Client: The target is a KTSC domain-containing protein from Eubacteriales: MEDINKKFFVQDIPCTIQLQVHQWKVVFSYNGEVVCLKICREGALPEYYVRTAAEWMVEEYLEDRRFEELCQSMS

The starting antibody Fv, numbered sequentially along each chain: VH: QVQLVQSGAEVRKPGASVKVSCKASGDTRTNYILSWVRQAPGQGLEWMGSIYTGTGRAAYAQKFQGRVTITADESTSTAYMELSSLRSEDTAIYYCARALHGDFAMGSWGKGTLVTVSS VL: DIQMTQSPSTLSASIGDRVTITCRASEGVSDDLAWYQQKPGKAPKLLIYKADTLQSGAPSRFSGSGSGTDFTLTISSLQPDDFATYYCQQYDKFPYTFGGGTKLEIK

A model of the two together, with the target as the first chain:
């Protein structure tokens, strides 16, 4: 297993890109829980686009979670 | 820039239903939050509900719970608001509004759809 | 539900004036506060979000401040294009709620 750590931020959340046995993944923490999203297979995207794909996926995850929190705020 | 094009004015009788559409154009399609906000003549703004188009999950103001349904069709980039059991006090301009990317303030607004409910 | 109280309801001012509009939330809304401008017959237009962030394309004479429950919208030097109705809106919790509006009129 080879990990290639690329660190970046989405909305002030630290994120790490990892390559784990032919799979690109992005890892970050949300509400005290570790979240791990599969980006793509190694080779499915040019490596220089993997960071952009990871950022997009984290942003969509955060929007989904924020909307859920708003729904839960209904009294 | 995203443009939100709403369907045309509607006239209805009390007890009927109305369905208003809101189509996004401007070459960009992403998952987003879309809200419906109405404004009665000479009155302020009132939130009716919102949908997250990524999941189809919707939430509604309690006042409209049971009478309003908000949906989205990803294949046509079109959202819908249906209001049933119409009353005269439902006469208003109905706006769709889309949240900003990365923030939930309503950054883009349709031009509004006038719905008139009269006997 | 969070009630948003705007004041004043109507404000008369002259071109060049500094104008301040206030908005108070019945509960804390953090900085999830927006300001909208609406002209007769038109849809609202976002001016300020996150309490103090100017929307792209909005004139720099508009500024917002506050957090929690007390918020202000300031126009530093009033221009003819600024005569409109202004609404605050919290988006911290559902249901989203708007202030009652402030109609800014020419003196």
């Amino acid at each position: 297993m080879e990990d290639i750590n690329k660190k970046f931020f989405v909305q002030d959340i630290p994120c790490t890109i990892q390559l784990q046995v032919h799979q690109w993944k992005v890892v970050f923490s949300y509400n005290g829980e570790v979240v791990c999203l599969k980006i793509c297979r190694e080779g499915a995207l040019p490596e220089y686009y993997v960071r952009t794909a990871a950022e997009w996926m984290v942003e969509e995850y955060l929007e989904d979670r924020r909307f859920e929190e708003l729904c839960q705020s209904m009294s | 820039q995203v443009q939100l094009v709403q369907s045309g004015a509607e006239v209805r009788k009390p007890g009927a239903s109305v369905k208003v559409s809101c189509k996004a154009s401007g070459d960009t399609r992403t998952n987003y939050i879309l809200s419906w906000v109405r404004q009665a003549p000479g009155q302020g703004l009132e939130w009716m509900g919102s949908i997250y188009t990524g999941t189809g999950r919707a939430a509604y103001a309690q006042k409209f719970q049971g009478r309003v349904t908000i949906t989205a069709d990803e294949s046509t980039s079109t959202a819908y608001m249906e209001l049933s059991s119409l009353r005269s006090e439902d006469t208003a301009i109905y706006y769709c509004a889309r949240a900003l990317h990365g923030d939930f303030a309503m950054g883009s607004w349709g031009k509004g759809t006038l719905v008139t409910v009269s006997s | 539900d969070i009630q948003m109280t705007q004041s004043p309801s109507t404000l008369s001012a002259s071109i060049g004036d500094r104008v301040t509009i206030t908005c108070r939330a019945s509960e804390g809304v953090s900085d999830d506060l927006a300001w909208y401008q609406q002209k007769p017959g038109k849809a609202p237009k976002l001016l300020i979000y996150k309490a103090d962030t100017l929307q792209s394309g909005a004139p720099s004479r508009f500024s917002g401040s506050g957090s929690g429950t007390d918020f202000t919208l300031t126009i530093s030097s009033l221009q003819p294009d600024d005569f409109a109705t202004y609404y605050c809106q919290q988006y911290d919790k559902f249901p989203y709620t708007f202030g009652g509006g402030t109609k800014l009129e020419i003196k």

Consultant: Every structure and binding effect here is computed, not measured.

Client: Say we engineer HC Y52->A + HC R57->K + HC F104->W. On the target, HC Y52 contacts E63, D64 and F67; HC R57 contacts F67 and C71 and pairs with E68; HC F104 meets E63, R66 and L70. Predicted gain, loss or no real change?

Consultant: A predicted loss. HC K57 keeps the salt bridge and HC W104 adds target F67, but HC A52 reaches only F67. Removing that tyrosine ring may be the cost.

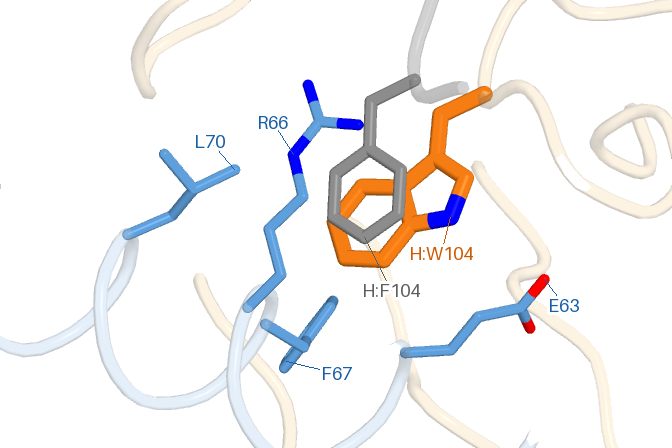
HC F104->W beside target E63, R66, F67 and L70, with the old side chain gray, the new orange and the target blue. In every panel, a dashed line is a polar contact in that particular model; some don't hold up in repeat predictions, and the text doesn't count them.

Client: Rate HC H101->D + LC D32->S + LC Y91->R for affinity. HC H101 touches target E59; LC D32 forms a salt bridge with target R66, and LC Y91 a backbone hydrogen bond.

Consultant: Strongly negative, by prediction, with no reliable pose. Like charges may repel: aspartate near target E59, arginine near R66.

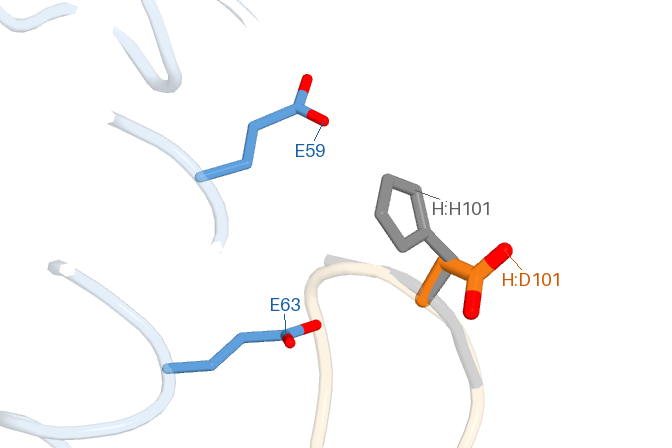
HC H101->D near target E59 and E63, with the variant overlaid on the earlier pose.

Client: Say whether HC R57->Y + HC F104->M + LC D92->F raises binding. The HC pair covers target E63, R66, F67, E68, L70 and C71; LC D92 grazes R66 and L70.

Consultant: It doesn't; predicted binding falls sharply. LC F92 makes a backbone hydrogen bond to target R66, but HC Y57 keeps only C71 and HC M104 only R66. Losing the E68 salt bridge and aromatic packing probably hurts.

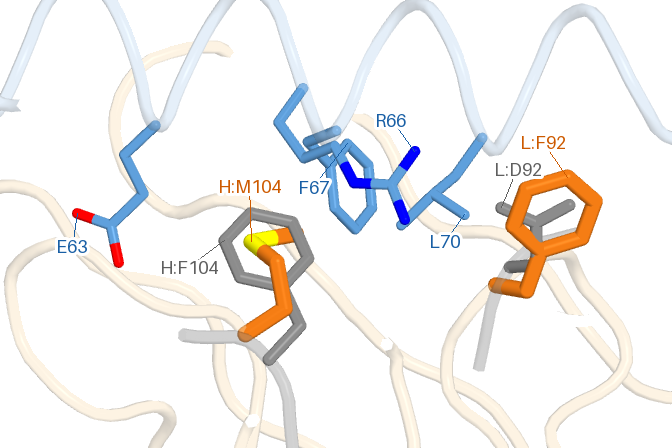
HC F104->M + LC D92->F with target E63, R66, F67 and L70.

Client: Suppose we make LC K93->S + LC F94->I + LC Y96->W. LC K93 brushes target L70 and S73, LC F94 lies against F67, L70, C71 and M74, and LC Y96 meets L70. Gain, loss or neither?

Consultant: A large predicted loss, leaving the pose uncertain. Isoleucine's branching or tryptophan's bulk may fit this hydrophobic helix face poorly.

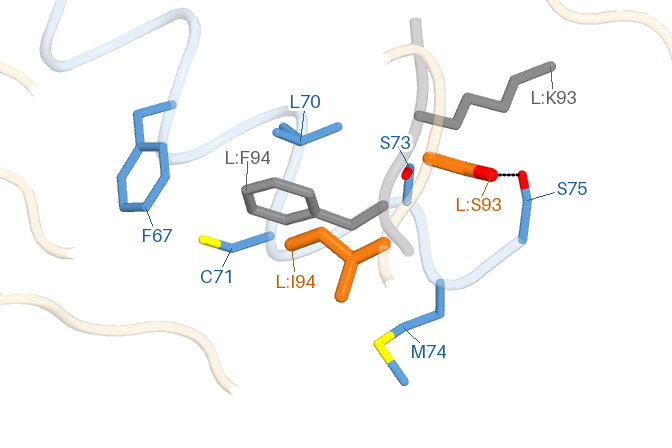
LC F94->I + LC K93->S with target F67, L70, C71, S73, M74 and S75.

Client: How do you rate HC T55->R + LC F94->T? HC T55 skims target D64; LC F94 covers that hydrophobic patch.

Consultant: Very negative, most likely; no dependable pose emerges. Small, polar threonine is plausibly a poor cover for the patch, though the arginine may contribute.

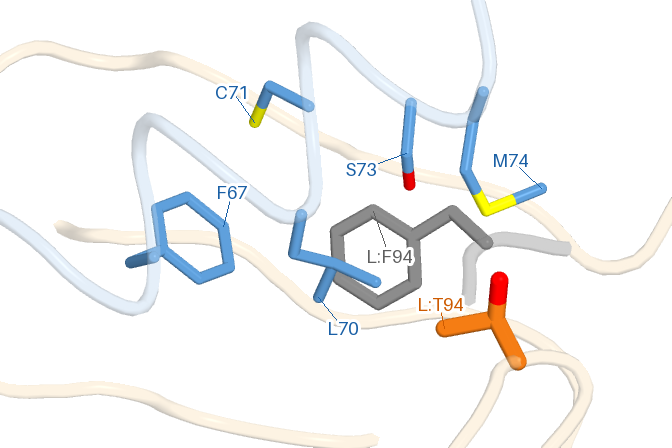
LC F94->T with target F67, L70, C71, S73 and M74.

Client: Does HC Y52->R + LC D32->L raise binding? The tyrosine sits against target E63, D64 and F67; the aspartate pairs with R66.

Consultant: It does, in the prediction, and becomes the running best. HC R52 forms salt bridges with target E60, E63 and D64 while still touching F67, so a long cation seems to suit this acidic stretch. LC L32 hardly reaches target R66, and LC Y91 loses its bond there, but LC D92 takes over the salt bridge.

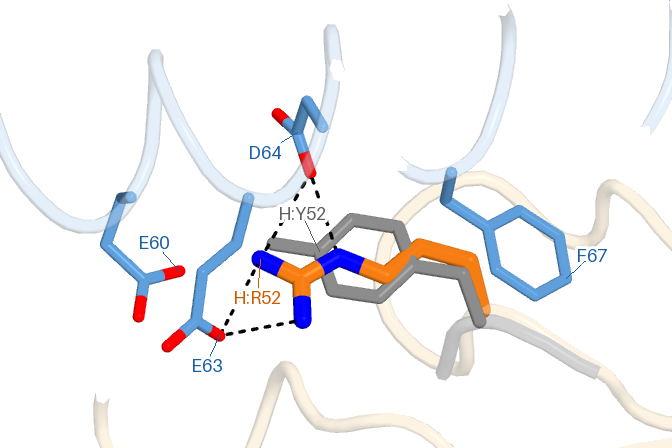
HC Y52->R with target E60, E63, D64 and F67.

Client: Say we add HC R29->G + HC A59->H + LC Y91->F. HC R29 now pairs with target E60 and E63, HC A59 grazes C71 and M74, and LC Y91 grazes R66 and L70. Which way does binding go?

Consultant: Steeply down, the predictions say. HC H59 rests on target C71 and LC F91 skims R66, but HC G29 holds nothing steadily, and HC R52 loses E60. Weaker pairing with the target's acids is a plausible cause.

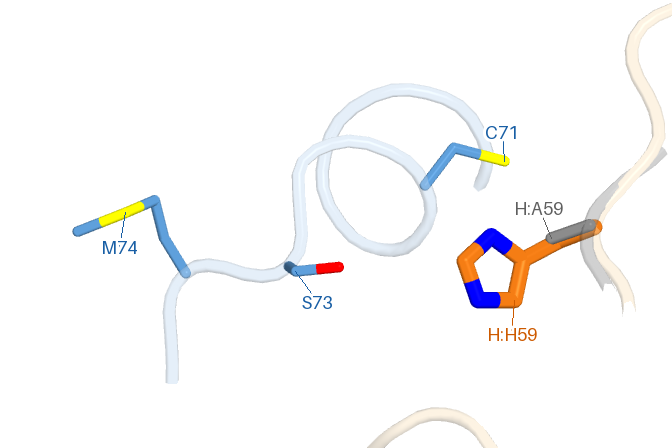
HC A59->H with target C71, S73 and M74.

Client: Rate HC F104->Q + LC F94->W. Both phenylalanines touch target F67 and L70; the HC one also meets E63 and R66, the LC one C71 and M74.

Consultant: Heavily negative, as modelled. HC Q104 has no stable contact, LC W94 loses target C71, and salt bridges from HC R29 and HC R52 drop away. Polar glutamine probably cannot replace the ring's packing.

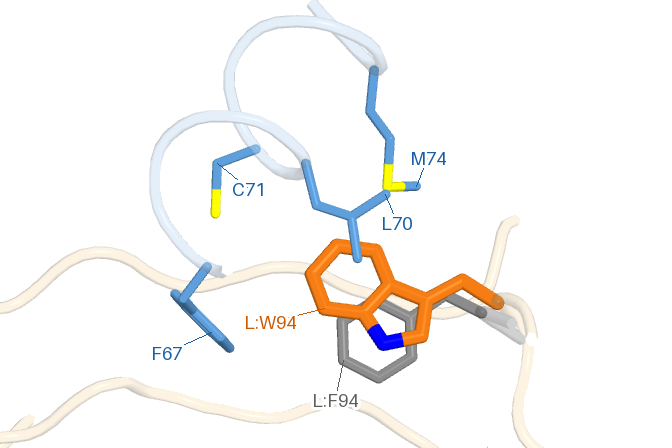
LC F94->W with target F67, L70, C71 and M74, the old binder overlaid on the new pose.

Client: Say whether HC T55->S + LC D92->E + LC F94->M raises binding. HC T55 skims target D64, LC D92 bonds with R66, and LC F94 covers the hydrophobic patch.

Consultant: It doesn't; predicted binding is about flat, so the running best stands. HC S55 has no lasting contact and LC E92 gives up target R66, suggesting that salt bridge is dispensable. LC M94, flexible and nonpolar, keeps all of phenylalanine's partners.

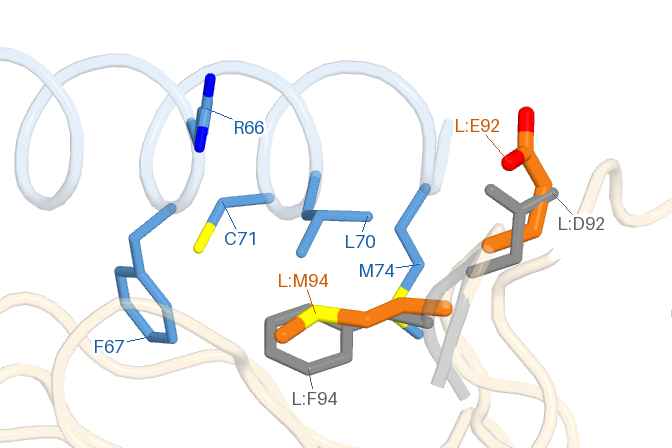
LC F94->M + LC D92->E with target R66, F67, L70, C71 and M74.

Client: Suppose we introduce HC I51->T + HC G102->M + LC F94->L. HC I51 brushes target F67, HC G102 makes a backbone hydrogen bond to E63, and LC F94 sits as before. Gain, loss or no real change?

Consultant: A predicted gain, and the new running best. HC M102 keeps that bond, adds a backbone bond to target Q11, and nestles against Q11, E59, L62 and E63. Filling space that glycine leaves empty is the likeliest reason, though it isn't isolated. HC T51 stays marginal, LC L94 holds target L70, C71 and M74, and LC D92 releases R66.

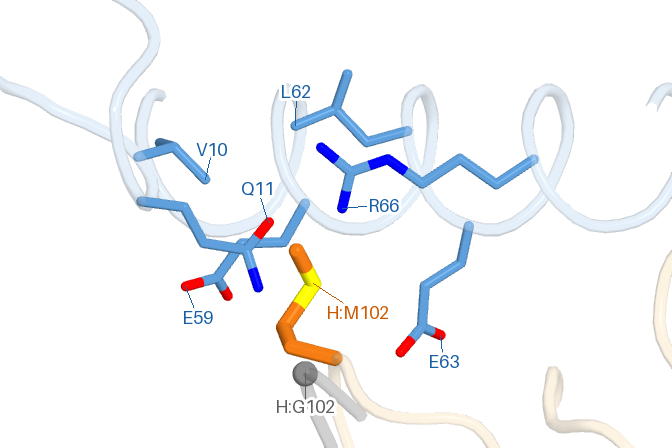
HC G102->M with target V10, Q11, E59, L62, E63 and R66.

Client: What rating for HC S50->K + HC H101->Y + LC Y96->F? HC S50 touches target F67, HC H101 grazes E59 and E63, and LC Y96 contacts L70.

Consultant: Sharply negative, most likely, without a trustworthy pose. Lysine may be too long and charged beside target F67, but there are no contacts to settle it.

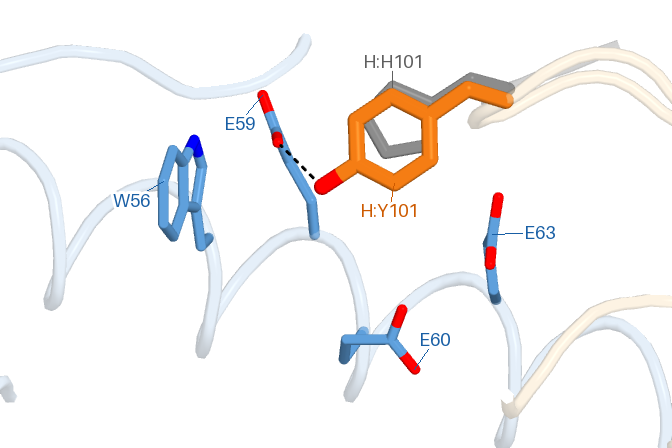
HC H101->Y with target W56, E59, E60 and E63.

Client: Does HC R29->Y + HC R57->K raise binding? HC R29 pairs with target E63; HC R57 pairs with E68 and lies along F67 and C71.

Consultant: It doesn't; the prediction is roughly level, and neither is kept. HC Y29 trades the salt bridge for contact with target W56, perhaps an even exchange. HC K57 preserves arginine's charge and contacts.

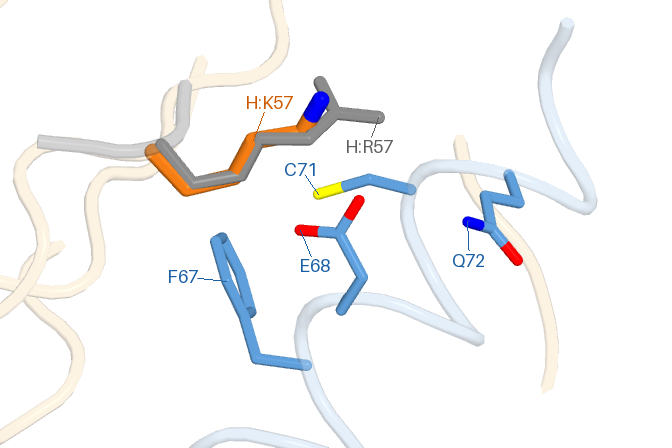
HC R57->K with target F67, E68, C71 and Q72.

Client: Say we engineer HC R52->N + HC M102->Y + LC D92->F. HC R52 pairs with target E63 and D64, HC M102 sits among Q11, E59, L62 and E63, and LC D92 skims L70. What happens to binding?

Consultant: A predicted loss. HC N52 keeps target F67 but offers D64 just a hydrogen bond, HC Y102 scarcely reaches Q11, and LC F92 stays peripheral. Both the lost charge and a rigid ring replacing pliable methionine could matter.

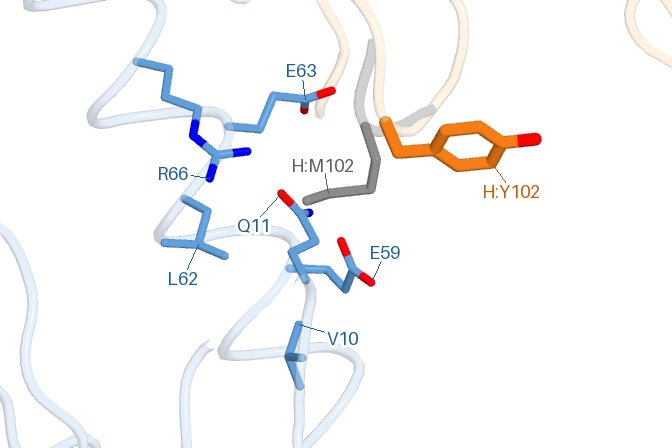
HC M102->Y with target V10, Q11, E59, L62, E63 and R66.

Client: Rate HC R29->Y + HC I33->V + LC L32->D. HC R29 pairs with target E63, HC I33 touches F67, and LC L32 has no steady partner.

Consultant: Positive, most likely; this becomes the running best. HC Y29 meets target W56, HC V33 keeps F67, HC F104 regains E63, and the restored LC D32 makes no stable contact. The same tyrosine features in the previous, level candidate, so the contacts don't clearly explain the gain.

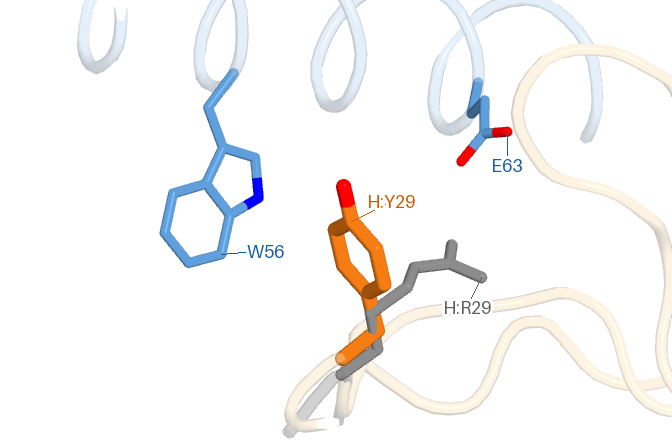
HC R29->Y with target W56 and E63.

Client: Say whether HC N31->S + HC F104->Y + LC L94->V raises binding. HC N31 hydrogen-bonds to target E60 and D64, HC F104 contacts E63, R66, F67 and L70, and LC L94 contacts L70, C71 and M74.

Consultant: It doesn't; predicted binding drops steeply and no pose is convincing. Serine and valine may fall short of their partners, and tyrosine's hydroxyl may not fit.

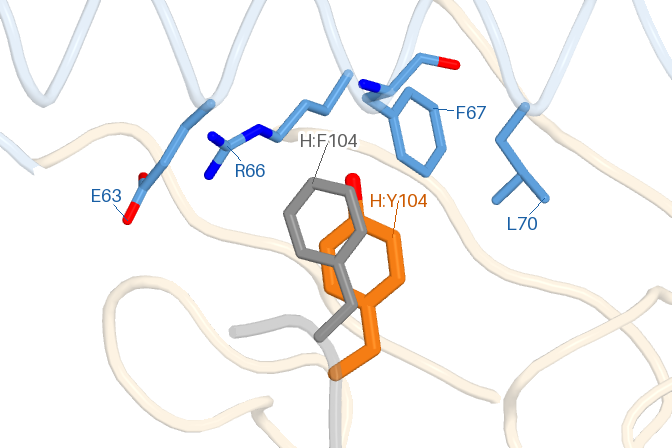
HC F104->Y with target E63, R66, F67 and L70.

Client: Which design is best overall?

Consultant: The one carrying HC R29->Y + HC I33->V + HC I51->T + HC Y52->R + HC G102->M + LC F94->L. Its predicted binding is far better than the start's, with a confidently modelled interface: VH: QVQLVQSGAEVRKPGASVKVSCKASGDTYTNYVLSWVRQAPGQGLEWMGSTRTGTGRAAYAQKFQGRVTITADESTSTAYMELSSLRSEDTAIYYCARALHMDFAMGSWGKGTLVTVSS VL: DIQMTQSPSTLSASIGDRVTITCRASEGVSDDLAWYQQKPGKAPKLLIYKADTLQSGAPSRFSGSGSGTDFTLTISSLQPDDFATYYCQQYDKLPYTFGGGTKLEIK

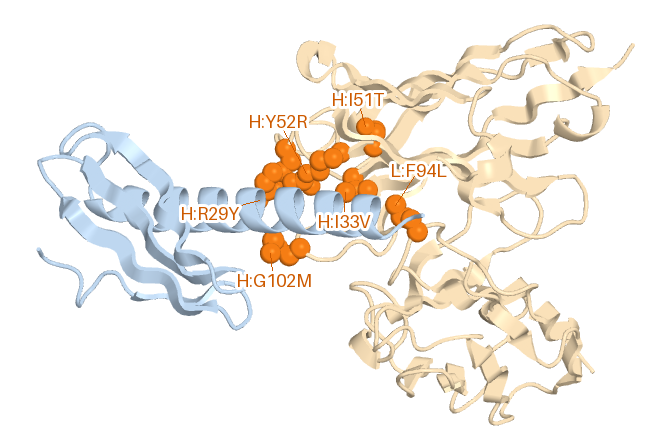
The final complex, target pale blue and binder pale orange, with side chains that differ from the start as orange spheres.

Client: What does this target want from a binder?

Consultant: The predictions favor polar partners for its helix's acids and nonpolar cover for the neighboring hydrophobic face. That means arginine at HC 52 for target E63 and D64, arginine or lysine at HC 57 for E68, and hydrogen bonds from HC N31 to E60 and D64 and from HC H101 to E59. For packing, they favor methionine at HC 102 near target Q11 and L62, phenylalanine at HC 104 against F67 and L70, and leucine, methionine or phenylalanine at LC 94 over L70, C71 and M74. A salt bridge to target R66 looks optional.

They disfavor replacing HC F104, short neutral residues at HC 52, beta-branched residues at LC 94, and probably like charges facing each other. Every candidate combines mutations, so these preferences remain inferences.